# Heavy- and light-chain swaps in an antibody Fv against a *Pseudoalteromonas* orphan protein

## The target and its site

The target was an orphan protein from *Pseudoalteromonas*, and the sequence used may be one domain of it. The binder was an antibody Fv, a paired heavy and light variable domain. Residues are numbered sequentially along each chain as shown.

Target sequence: MKKFLPLLFLFSVPVYAEDVFFTSDKASSQFEFNTRCWAYAQIAEEPESVVDYYKNKARKEKFTEFQEGLNVGYASGFIKSGSMLLEISKTEAAQLVFNSTCKK

Starting Fv: VH: QVQLVESGGGLIQPGGSLRLSCAASGFTVDSYIMSWVRQAPGKGLEWVSVISPQGGTYYADSVKGRFTISRDNSKNTLYLQMNSLRAEDTAVYYCARGQIADPEFRYWGQGTLVTVSS VL: QSALTQPPSASGSPGQSVTISCTGTSSNIGGGDDVSWYQQHPGKAPKLMIYEVSYRPSGVPDRFSGSKSGNTASLTVSGLQAEDEADYYCSSWDSSLNGVVFGGGTKLTVL

The predicted pose of the binder on its target:
């Protein structure tokens, strides 16, 4: 199965959900990035220091636990979709996404 | 190295209260889904409760209203407060770690025995 | 009644294969929720053998495999060994209960 990272999921879901309820543009972008990378790092089984790094960065932002949960859910759903499309484990899908999105 | 160590089990009379603790090391308890799972003597596994990294809590119907899951991040410890205990709550109680959004439990403690008997 | 149904027992001779079924509903396995399988030896904590229907954690032999079709997940243990004698539990999230469900367990005997 070829790598088929669907940009559709990334752009469709955050635009509609975030604009209606939860963020300013600046805070939303950084909070979304760190929260999703926290999820990707955890599912990818990155070292615990890496998992803690993104969690702590996300939690420095002034966002609610509900907003955090929405972004964890987005990241989890994105990885499940990638896992199904690529026919690989969620761990492997998260490794691909983490390396392409969160590193650097 | 990830480790989970339960404590606080013992003998209690029906109607009593008991608090179980699960000391975690090698990770922080608010980074993962954390769960209590119990097993009555000679019986199968029964899920009791989970707490999400966001603080959301879920309970099995059999314990809802009587048990409370919580955590203390400064002590890196998960708790189960058990009130109004009944004989059917007699079980080994396991602490387990899931993933950020999925309750696939890769790490388990050794369990602590709770016996509810007159 | 458990949301996930397993046979209470299964058996096979050394070297043979055994399949343990786990049948759920549309609110769990049938609704696309992932399935996990746990092995438990007497007096021990459960050990995760299969996650996400069919994947093995590091250290689990490849003679353990999982699959799913419709409402039913299956754990297959091939090349049976004496150490495989244990209780096996399936597990899934259940959206109607808002919680985790376990199967009733299957005692696997190696003859």
């Amino acid at each position: 199965m070829k790598k088929f990272l669907p940009l559709l999921f990334l752009f469709s879901v955050p635009v509609y959900a975030e604009d209606v309820f939860f963020t300013s543009d600046k805070a939303s972008s950084q909070f979304e990035f760190n929260t999703r990378c926290w999820a990707y790092a955890q599912i990818a089984e990155e070292p615990e220091s890496v998992v803690d790094y993104y969690k702590n960065k996300a939690r420095k932002e002034k966002f609610t636990e509900f907003q955090e949960g929405l972004n964890v859910g987005y990241a989890s759903g994105f990885i499940k979709s990638g896992s199904m499309l690529l026919e690989i484990s969620k761990t492997e899908a998260a490794q691909l996404v983490f390396n392409s999105t969160c590193k650097k | 190295q990830v480790q989970l160590v339960e404590s606080g089990g013992g003998l209690i009379q029906p109607g009593g209260s008991l608090r179980l603790s699960c000391a975690a090391s090698g990770f922080t308890v608010d980074s993962y889904i954390m769960s209590w799972v119990r097993q009555a003597p000679g019986k199968g596994l029964e899920w009791v409760s989970v707490i999400s990294p966001q603080g959301g809590t879920y309970y099995a119907d059999s314990v809802k209203g009587r048990f409370t899951i919580s955590r203390d991040n400064s002590k890196n410890t998960l708790y189960l407060q058990m009130n109004s205990l009944r004989a059917e709550d007699t079980a080994v109680y396991y602490c387990a770690r899931g993933q950020i959004a999925d309750p696939e439990f890769r790490y388990w403690g050794q369990g602590t025995l709770v016996t509810v008997s007159s | 009644q458990s949301a996930l149904t397993q046979p209470p027992s299964a058996s096979g001779s050394p070297g043979q294969s055994v399949t343990i079924s786990c049948t759920g509903t549309s609110s769990n396995i049938g609704g696309g929720d992932d399935v996990s399988w746990y092995q438990q030896h007497p007096g021990k904590a459960p050990k995760l053998m299969i996650y996400e229907v069919s994947y093995r954690p590091s250290g689990v032999p490849d003679r353990f495999s999982g699959s799913k079709s419709g409402n039913t997940a299956s754990l297959t243990v091939s090349g049976l060994q004496a150490e495989d004698e244990a209780d096996y539990y399936c597990s899934s999230w259940d959206s109607s209960l808002n919680g985790v469900v376990f199967g009733g367990g299957t005692k696997l005997t190696v003859l």

The site was largely helical and rich in charge. Acidic target residues (E45, E48, D52, E65, E68) lay among basic ones (K55, R59, K90), with a less polar patch around W38, A39, I43 and V72. In the starting Fv, the heavy chain made most of the contacts. Its CDR-H1 faced E48, D52 and K55, its CDR-H2 reached E65, E68 and G69, and I100 of CDR-H3 lay on the less polar patch. The light chain touched only the K90 edge.

Every structure and every judgement of binding here was computed; nothing was measured in the laboratory.

Each mutant was compared with the parent sequence, the best design up to that point.

## Heavy D102N

The first swap replaced D102, in CDR-H3, with asparagine. Predicted binding was about the same, and the parent sequence was kept. D102 had formed a salt bridge with target K90, whereas N102 made only slight contact with that lysine. Asparagine is similar in size but uncharged, so this salt bridge probably contributed little in the starting Fv.

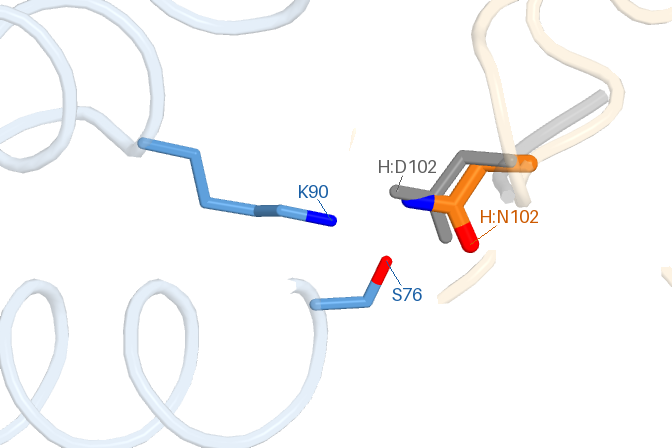
Close-up of heavy D102N, with target residues S76 and K90 (old side chain gray, new one orange, target blue). Throughout, dashed lines are the polar contacts of just the one model drawn; a bond that most other predictions lack is treated as absent in the text.

## Heavy Q54L

In CDR-H2, Q54 was exchanged for leucine. The mutant was a far poorer predicted binder, and the parent sequence stayed in place. Q54 had packed against target E65, E68 and G69 and hydrogen-bonded to E68. With L54 the model settled on no reliable arrangement of the complex. Leucine is nonpolar and cannot form that hydrogen bond, which probably suits an acidic surface badly.

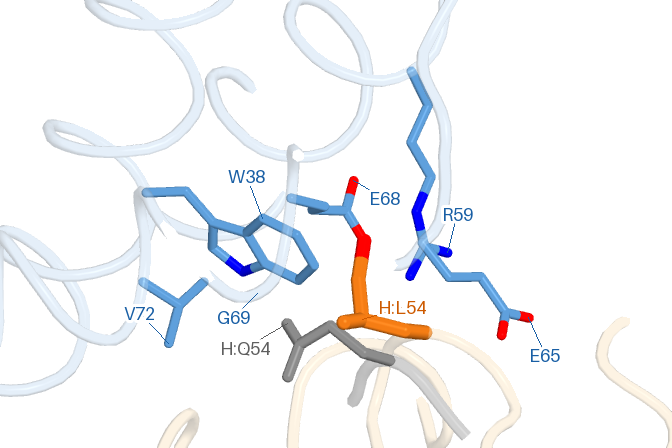
Close-up of heavy Q54L, with target residues including E65, E68 and G69.

## Heavy I100D

The next swap put aspartate at I100, in CDR-H3. Predicted binding was far weaker, and the parent sequence was unchanged. I100 had packed on target W38, A39, Q42, I43 and V72, while its backbone hydrogen-bonded to Q42. The mutant gave no dependable pose. A likely reason is that a charged side chain was poorly suited to this mostly nonpolar patch.

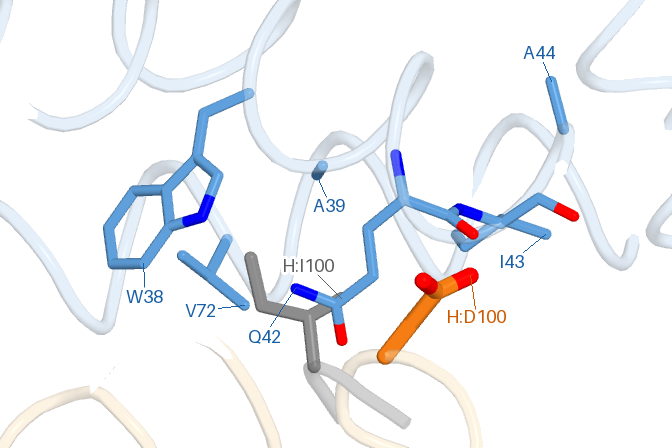
Close-up of heavy I100D, the mutant laid onto the earlier design's pose, with target residues including W38, I43 and V72.

## Light Y55V

On the light chain, Y55 in CDR-L2 became valine. The mutant was predicted to bind about equally well, and the parent sequence was retained. Y55 had packed on target I88 and S89 and hydrogen-bonded to the backbone of I88; V55 kept no lasting contact with the target. The tyrosine's contacts therefore seemed dispensable in this context.

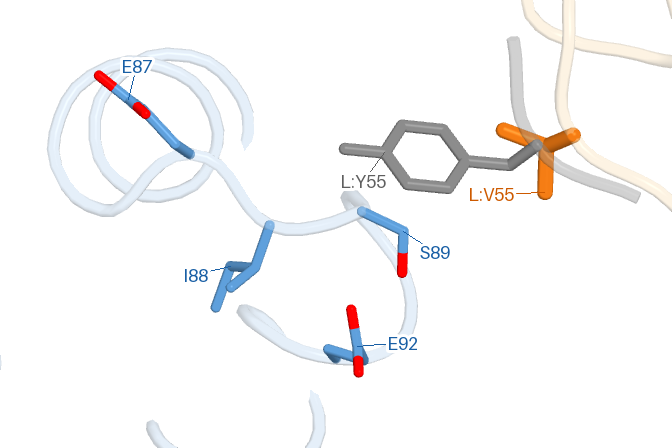
Close-up of light Y55V, with target residues E87, I88, S89 and E92.

## Heavy I100Y

I100 was then swapped for tyrosine. This too was a far poorer predicted binder, and the parent sequence carried on. The isoleucine's packing and its backbone hydrogen bond to target Q42 gave way to a complex with no trustworthy pose. Tyrosine is aromatic and considerably larger, so the patch may have had too little room for it.

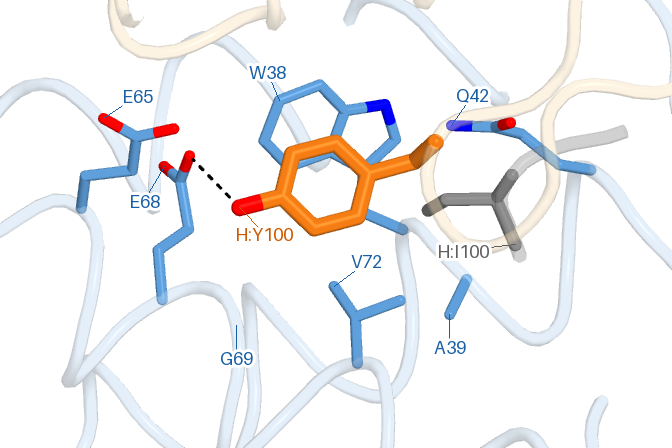
Close-up of heavy I100Y, with target residues including W38, A39, Q42 and V72.

## Heavy T28E

In CDR-H1, T28 was replaced by glutamate. Predicted binding was stronger, and the mutant became the new parent sequence. T28 had hydrogen-bonded to target D52 and K55. E28 formed a salt bridge with K55 and a hydrogen bond to N56, though it also sat near the like-charged D52. The attraction to K55 probably outweighed that repulsion. Elsewhere, the backbone of heavy S31 gained a hydrogen bond to W38, and light Y55 lost its bond to the backbone of I88.

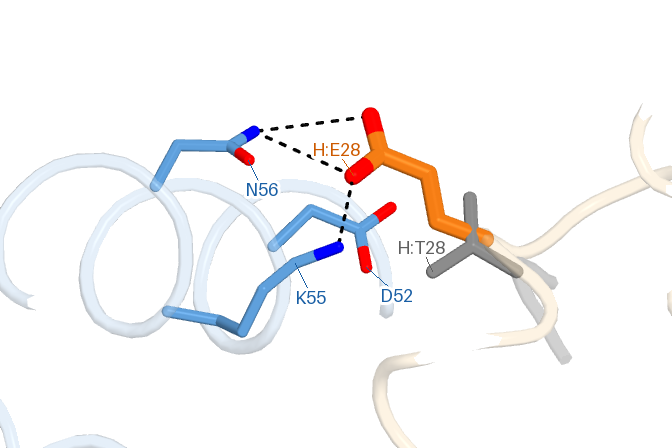
Close-up of heavy T28E, with target residues D52, K55 and N56.

## Heavy S31E

Close by in CDR-H1, S31 was changed to glutamate. The mutant was a far poorer predicted binder and was not carried forward. S31 had held target W38 and Q42 through its backbone, and D52 and K55 through hydrogen bonds. None of this survived in a reliable pose. Glutamate is larger than serine and shares the negative charge of D52, a plausible source of the trouble.

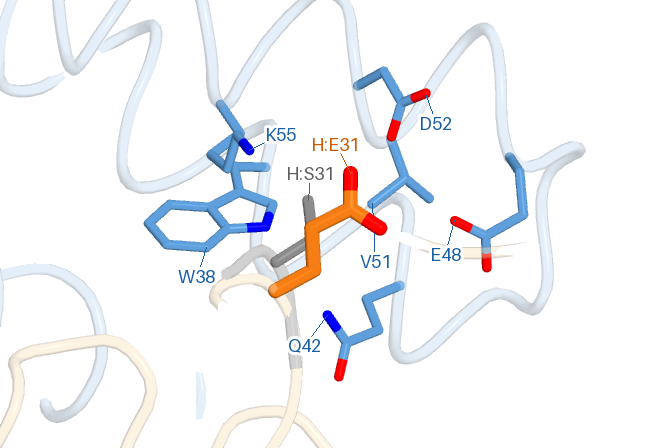
Close-up of heavy S31E, with target residues including W38, Q42, D52 and K55.

## Heavy E104R

Toward the end of CDR-H3, E104 was exchanged for arginine. The mutant was a better predicted binder and replaced the parent sequence. E104 had made no lasting contact; R104 formed a salt bridge with target E45 and a hydrogen bond to T91. Opposite charges offer a simple explanation. Other contacts moved as well: heavy Q99 now packed on Q42 and hydrogen-bonded to its backbone, while heavy D102 lost its salt bridge with K90.

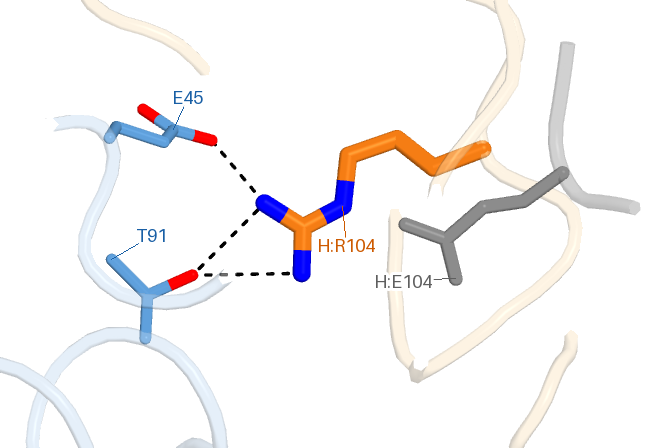
Close-up of heavy E104R, with target residues E45 and T91.

## Heavy Q99F

Phenylalanine was placed at Q99, also in CDR-H3. Predicted binding was weaker, and the parent sequence was kept. F99 still packed on target Q42 and added I43, but the glutamine's hydrogen bond to the backbone of Q42 was gone. Heavy I100 also exchanged its contact with I43 for one with W38. With gains and losses so mixed, the contacts did not clearly explain the result.

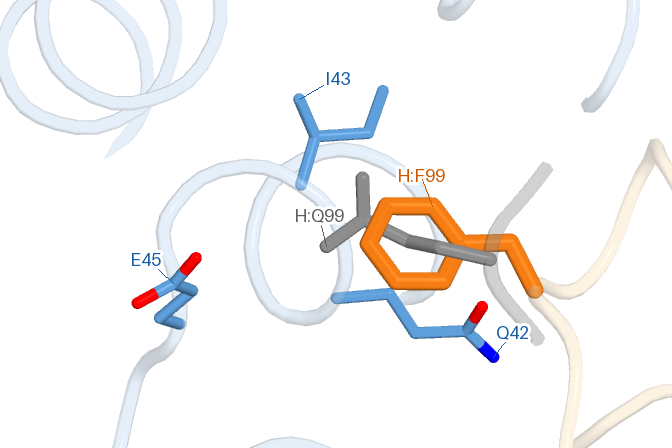
Close-up of heavy Q99F, with target residues Q42, I43 and E45.

## Heavy S31I

Isoleucine was tried at S31. The predicted loss of binding was large, and the parent sequence stood. In that parent, S31 hydrogen-bonded to target D52 and, through its backbone, to W38 and Q42. The mutant yielded no convincing pose. Isoleucine is bulkier and has no polar group to replace the serine's bond to D52, which may account for the loss.

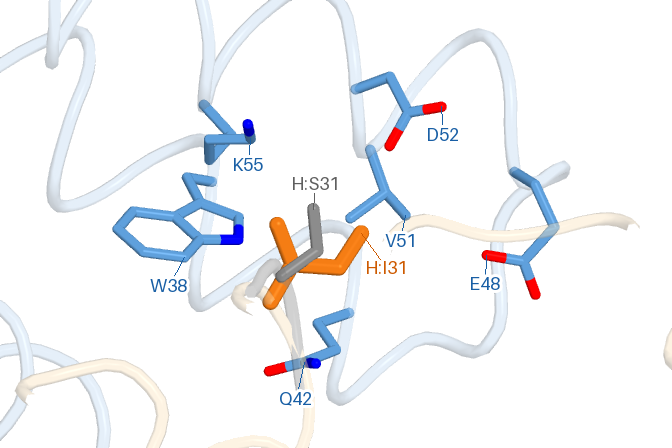
Close-up of heavy S31I, with target residues including W38, Q42, V51 and D52.

## Heavy S31D

Aspartate followed at the same position. It too was a far poorer predicted binder, and the parent sequence was unchanged. This time some contacts could be described: D31 formed a salt bridge with target K55 and packed on V51 and K55. However, it lay near the like-charged D52, its backbone no longer bonded to W38, and heavy E28 lost its bonds to D52 and N56. Repulsion from D52 probably contributed.

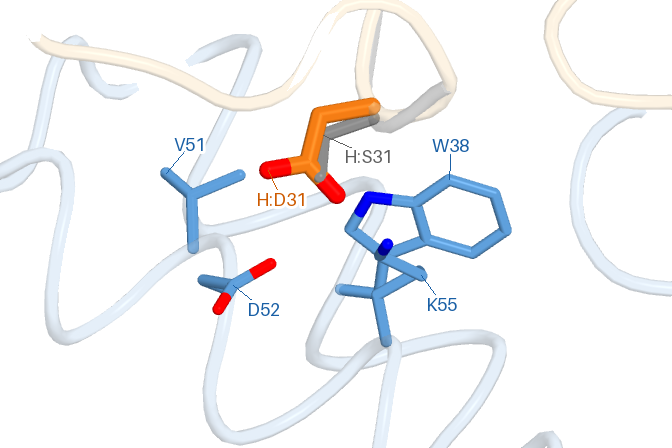
Close-up of heavy S31D, with target residues W38, V51, D52 and K55.

## Heavy I100M

At I100, methionine replaced isoleucine. Predicted binding was essentially level, and the parent sequence was retained. M100 packed on target W38, A39, Q42 and V72 and kept the backbone hydrogen bond to Q42, although contact with I43 disappeared. Methionine is also nonpolar and not aromatic, which probably let it serve much as isoleucine did.

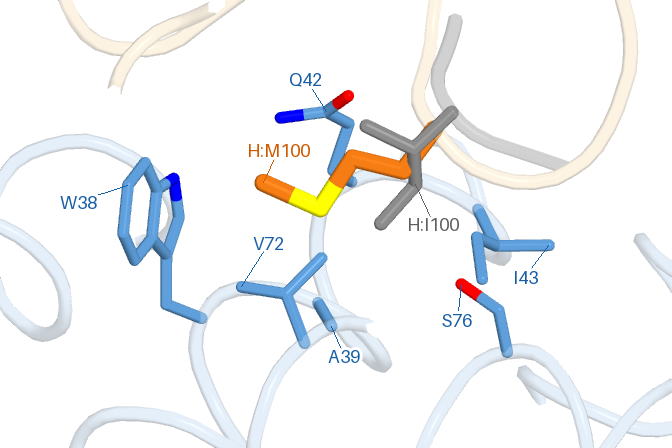
Close-up of heavy I100M, with target residues including W38, A39, Q42 and V72.

## Heavy I33E

I33, in CDR-H1, was swapped for glutamate. The mutant was a better predicted binder and became the parent sequence. I33 had made no lasting contact, and E33 only grazed target Q42. Nearby, heavy R97 began to pack on E48 and light E52 on S89, while heavy Y32 lost its contacts with E48. The contacts did not show why predicted binding improved.

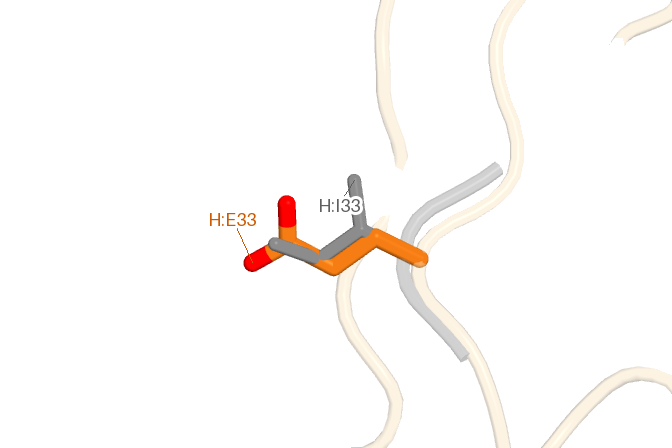
Close-up of heavy I33E, with no target residue near enough to be drawn.

## Heavy E28T

This swap returned position 28 to threonine, with the changes at 33 and 104 in place. Predicted binding was far weaker, and the parent sequence kept E28. T28 hydrogen-bonded to target D52 and K55, but the salt bridge with K55 and the bond to N56 were lost. The negative charge facing K55 probably mattered, even beside D52.

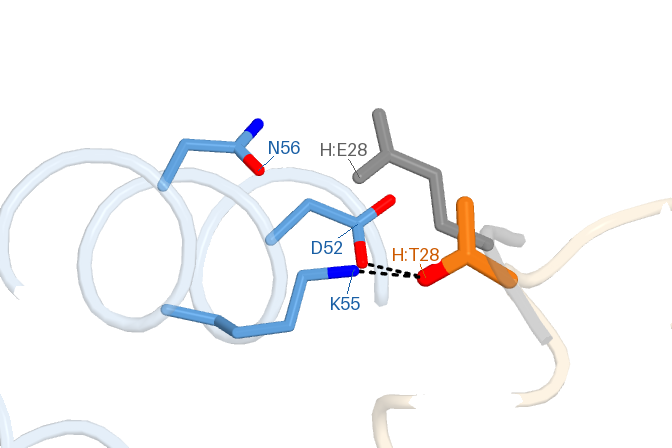
Close-up of heavy E28T, with target residues D52, K55 and N56.

## Heavy E28Y

Tyrosine was also tried at E28. The mutant was a poorer predicted binder, and the parent sequence was kept. Y28 packed on target D52 but made no contact with K55 or N56. An uncharged tyrosine cannot form a salt bridge with K55, which is a likely part of the cost.

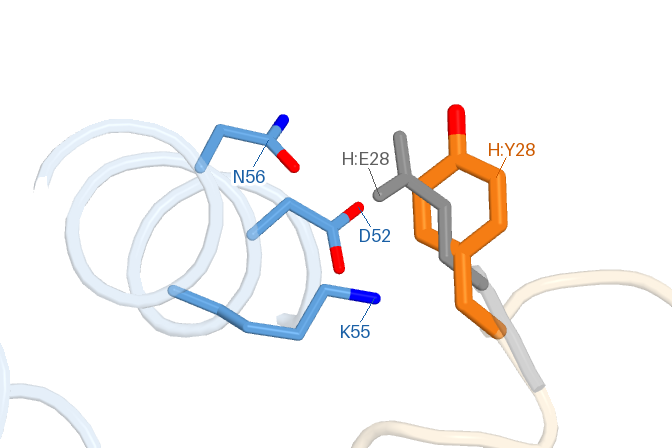
Close-up of heavy E28Y, with target residues D52, K55 and N56.

## Heavy D102W

Finally, D102 was replaced by tryptophan. Predicted binding was weaker, and the parent sequence remained. In this parent D102 again paired with target K90; W102 made no lasting contact, and neighbouring A101 lost its contacts with I43 and K90. Since asparagine had been tolerated in the starting Fv, the size of tryptophan may have mattered more than the lost charge.

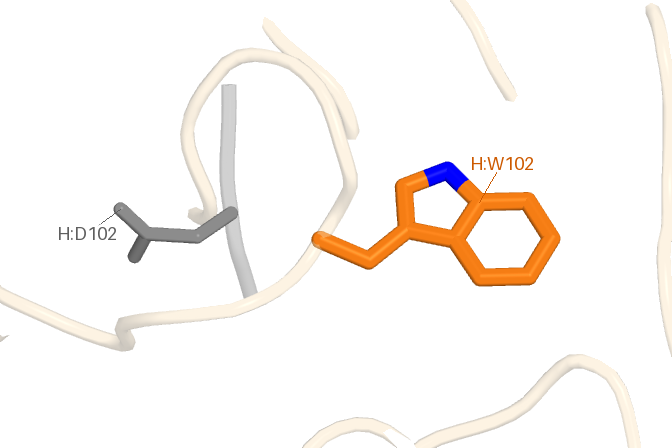
Close-up of heavy D102W, the old binder laid onto the new pose, with no target residue near enough to be drawn.

## The final Fv

The best design overall was the starting Fv carrying heavy T28E + I33E + E104R. It was a far better predicted binder than the starting Fv, and its interface was modelled with confidence.

Final Fv: VH: QVQLVESGGGLIQPGGSLRLSCAASGFEVDSYEMSWVRQAPGKGLEWVSVISPQGGTYYADSVKGRFTISRDNSKNTLYLQMNSLRAEDTAVYYCARGQIADPRFRYWGQGTLVTVSS VL: QSALTQPPSASGSPGQSVTISCTGTSSNIGGGDDVSWYQQHPGKAPKLMIYEVSYRPSGVPDRFSGSKSGNTASLTVSGLQAEDEADYYCSSWDSSLNGVVFGGGTKLTVL

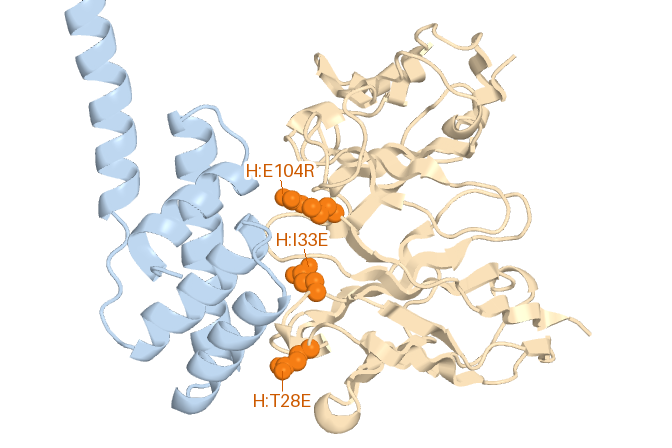
The whole final complex, target pale blue and binder pale orange, with side chains that differ from the start as orange spheres.

## What this target wants from a binder

The predictions favor a heavy chain that matches the target's charges one by one. At position 28 they favor glutamate, which faces K55 and N56; threonine and tyrosine both fared worse in its place. At 104 they favor arginine, opposite E45, though only glutamate was there for comparison.

Position 31 calls for a small, polar, uncharged side chain beside D52: serine outperformed glutamate, aspartate and isoleucine. Position 100 needs a nonpolar, non-aromatic side chain against A39, Q42 and V72. Isoleucine and methionine were about equal there, whereas aspartate and tyrosine were strongly disfavored. Glutamine suits position 54, near E65 and E68, and leucine is best avoided.

Other lessons are less certain. Glutamine was preferred to phenylalanine at 99, but its hydrogen bond to Q42 was also missing from the I100M and I33E mutants, neither of which was predicted to bind worse, so that bond is unlikely to be decisive. Glutamate at 33 helped for reasons the contacts do not reveal. At 102, asparagine was tolerated and tryptophan was not, but the two were tested in different parent sequences. Light-chain Y55 could be replaced by valine at no predicted cost in the starting Fv, which suggests that the heavy chain carries most of this interface.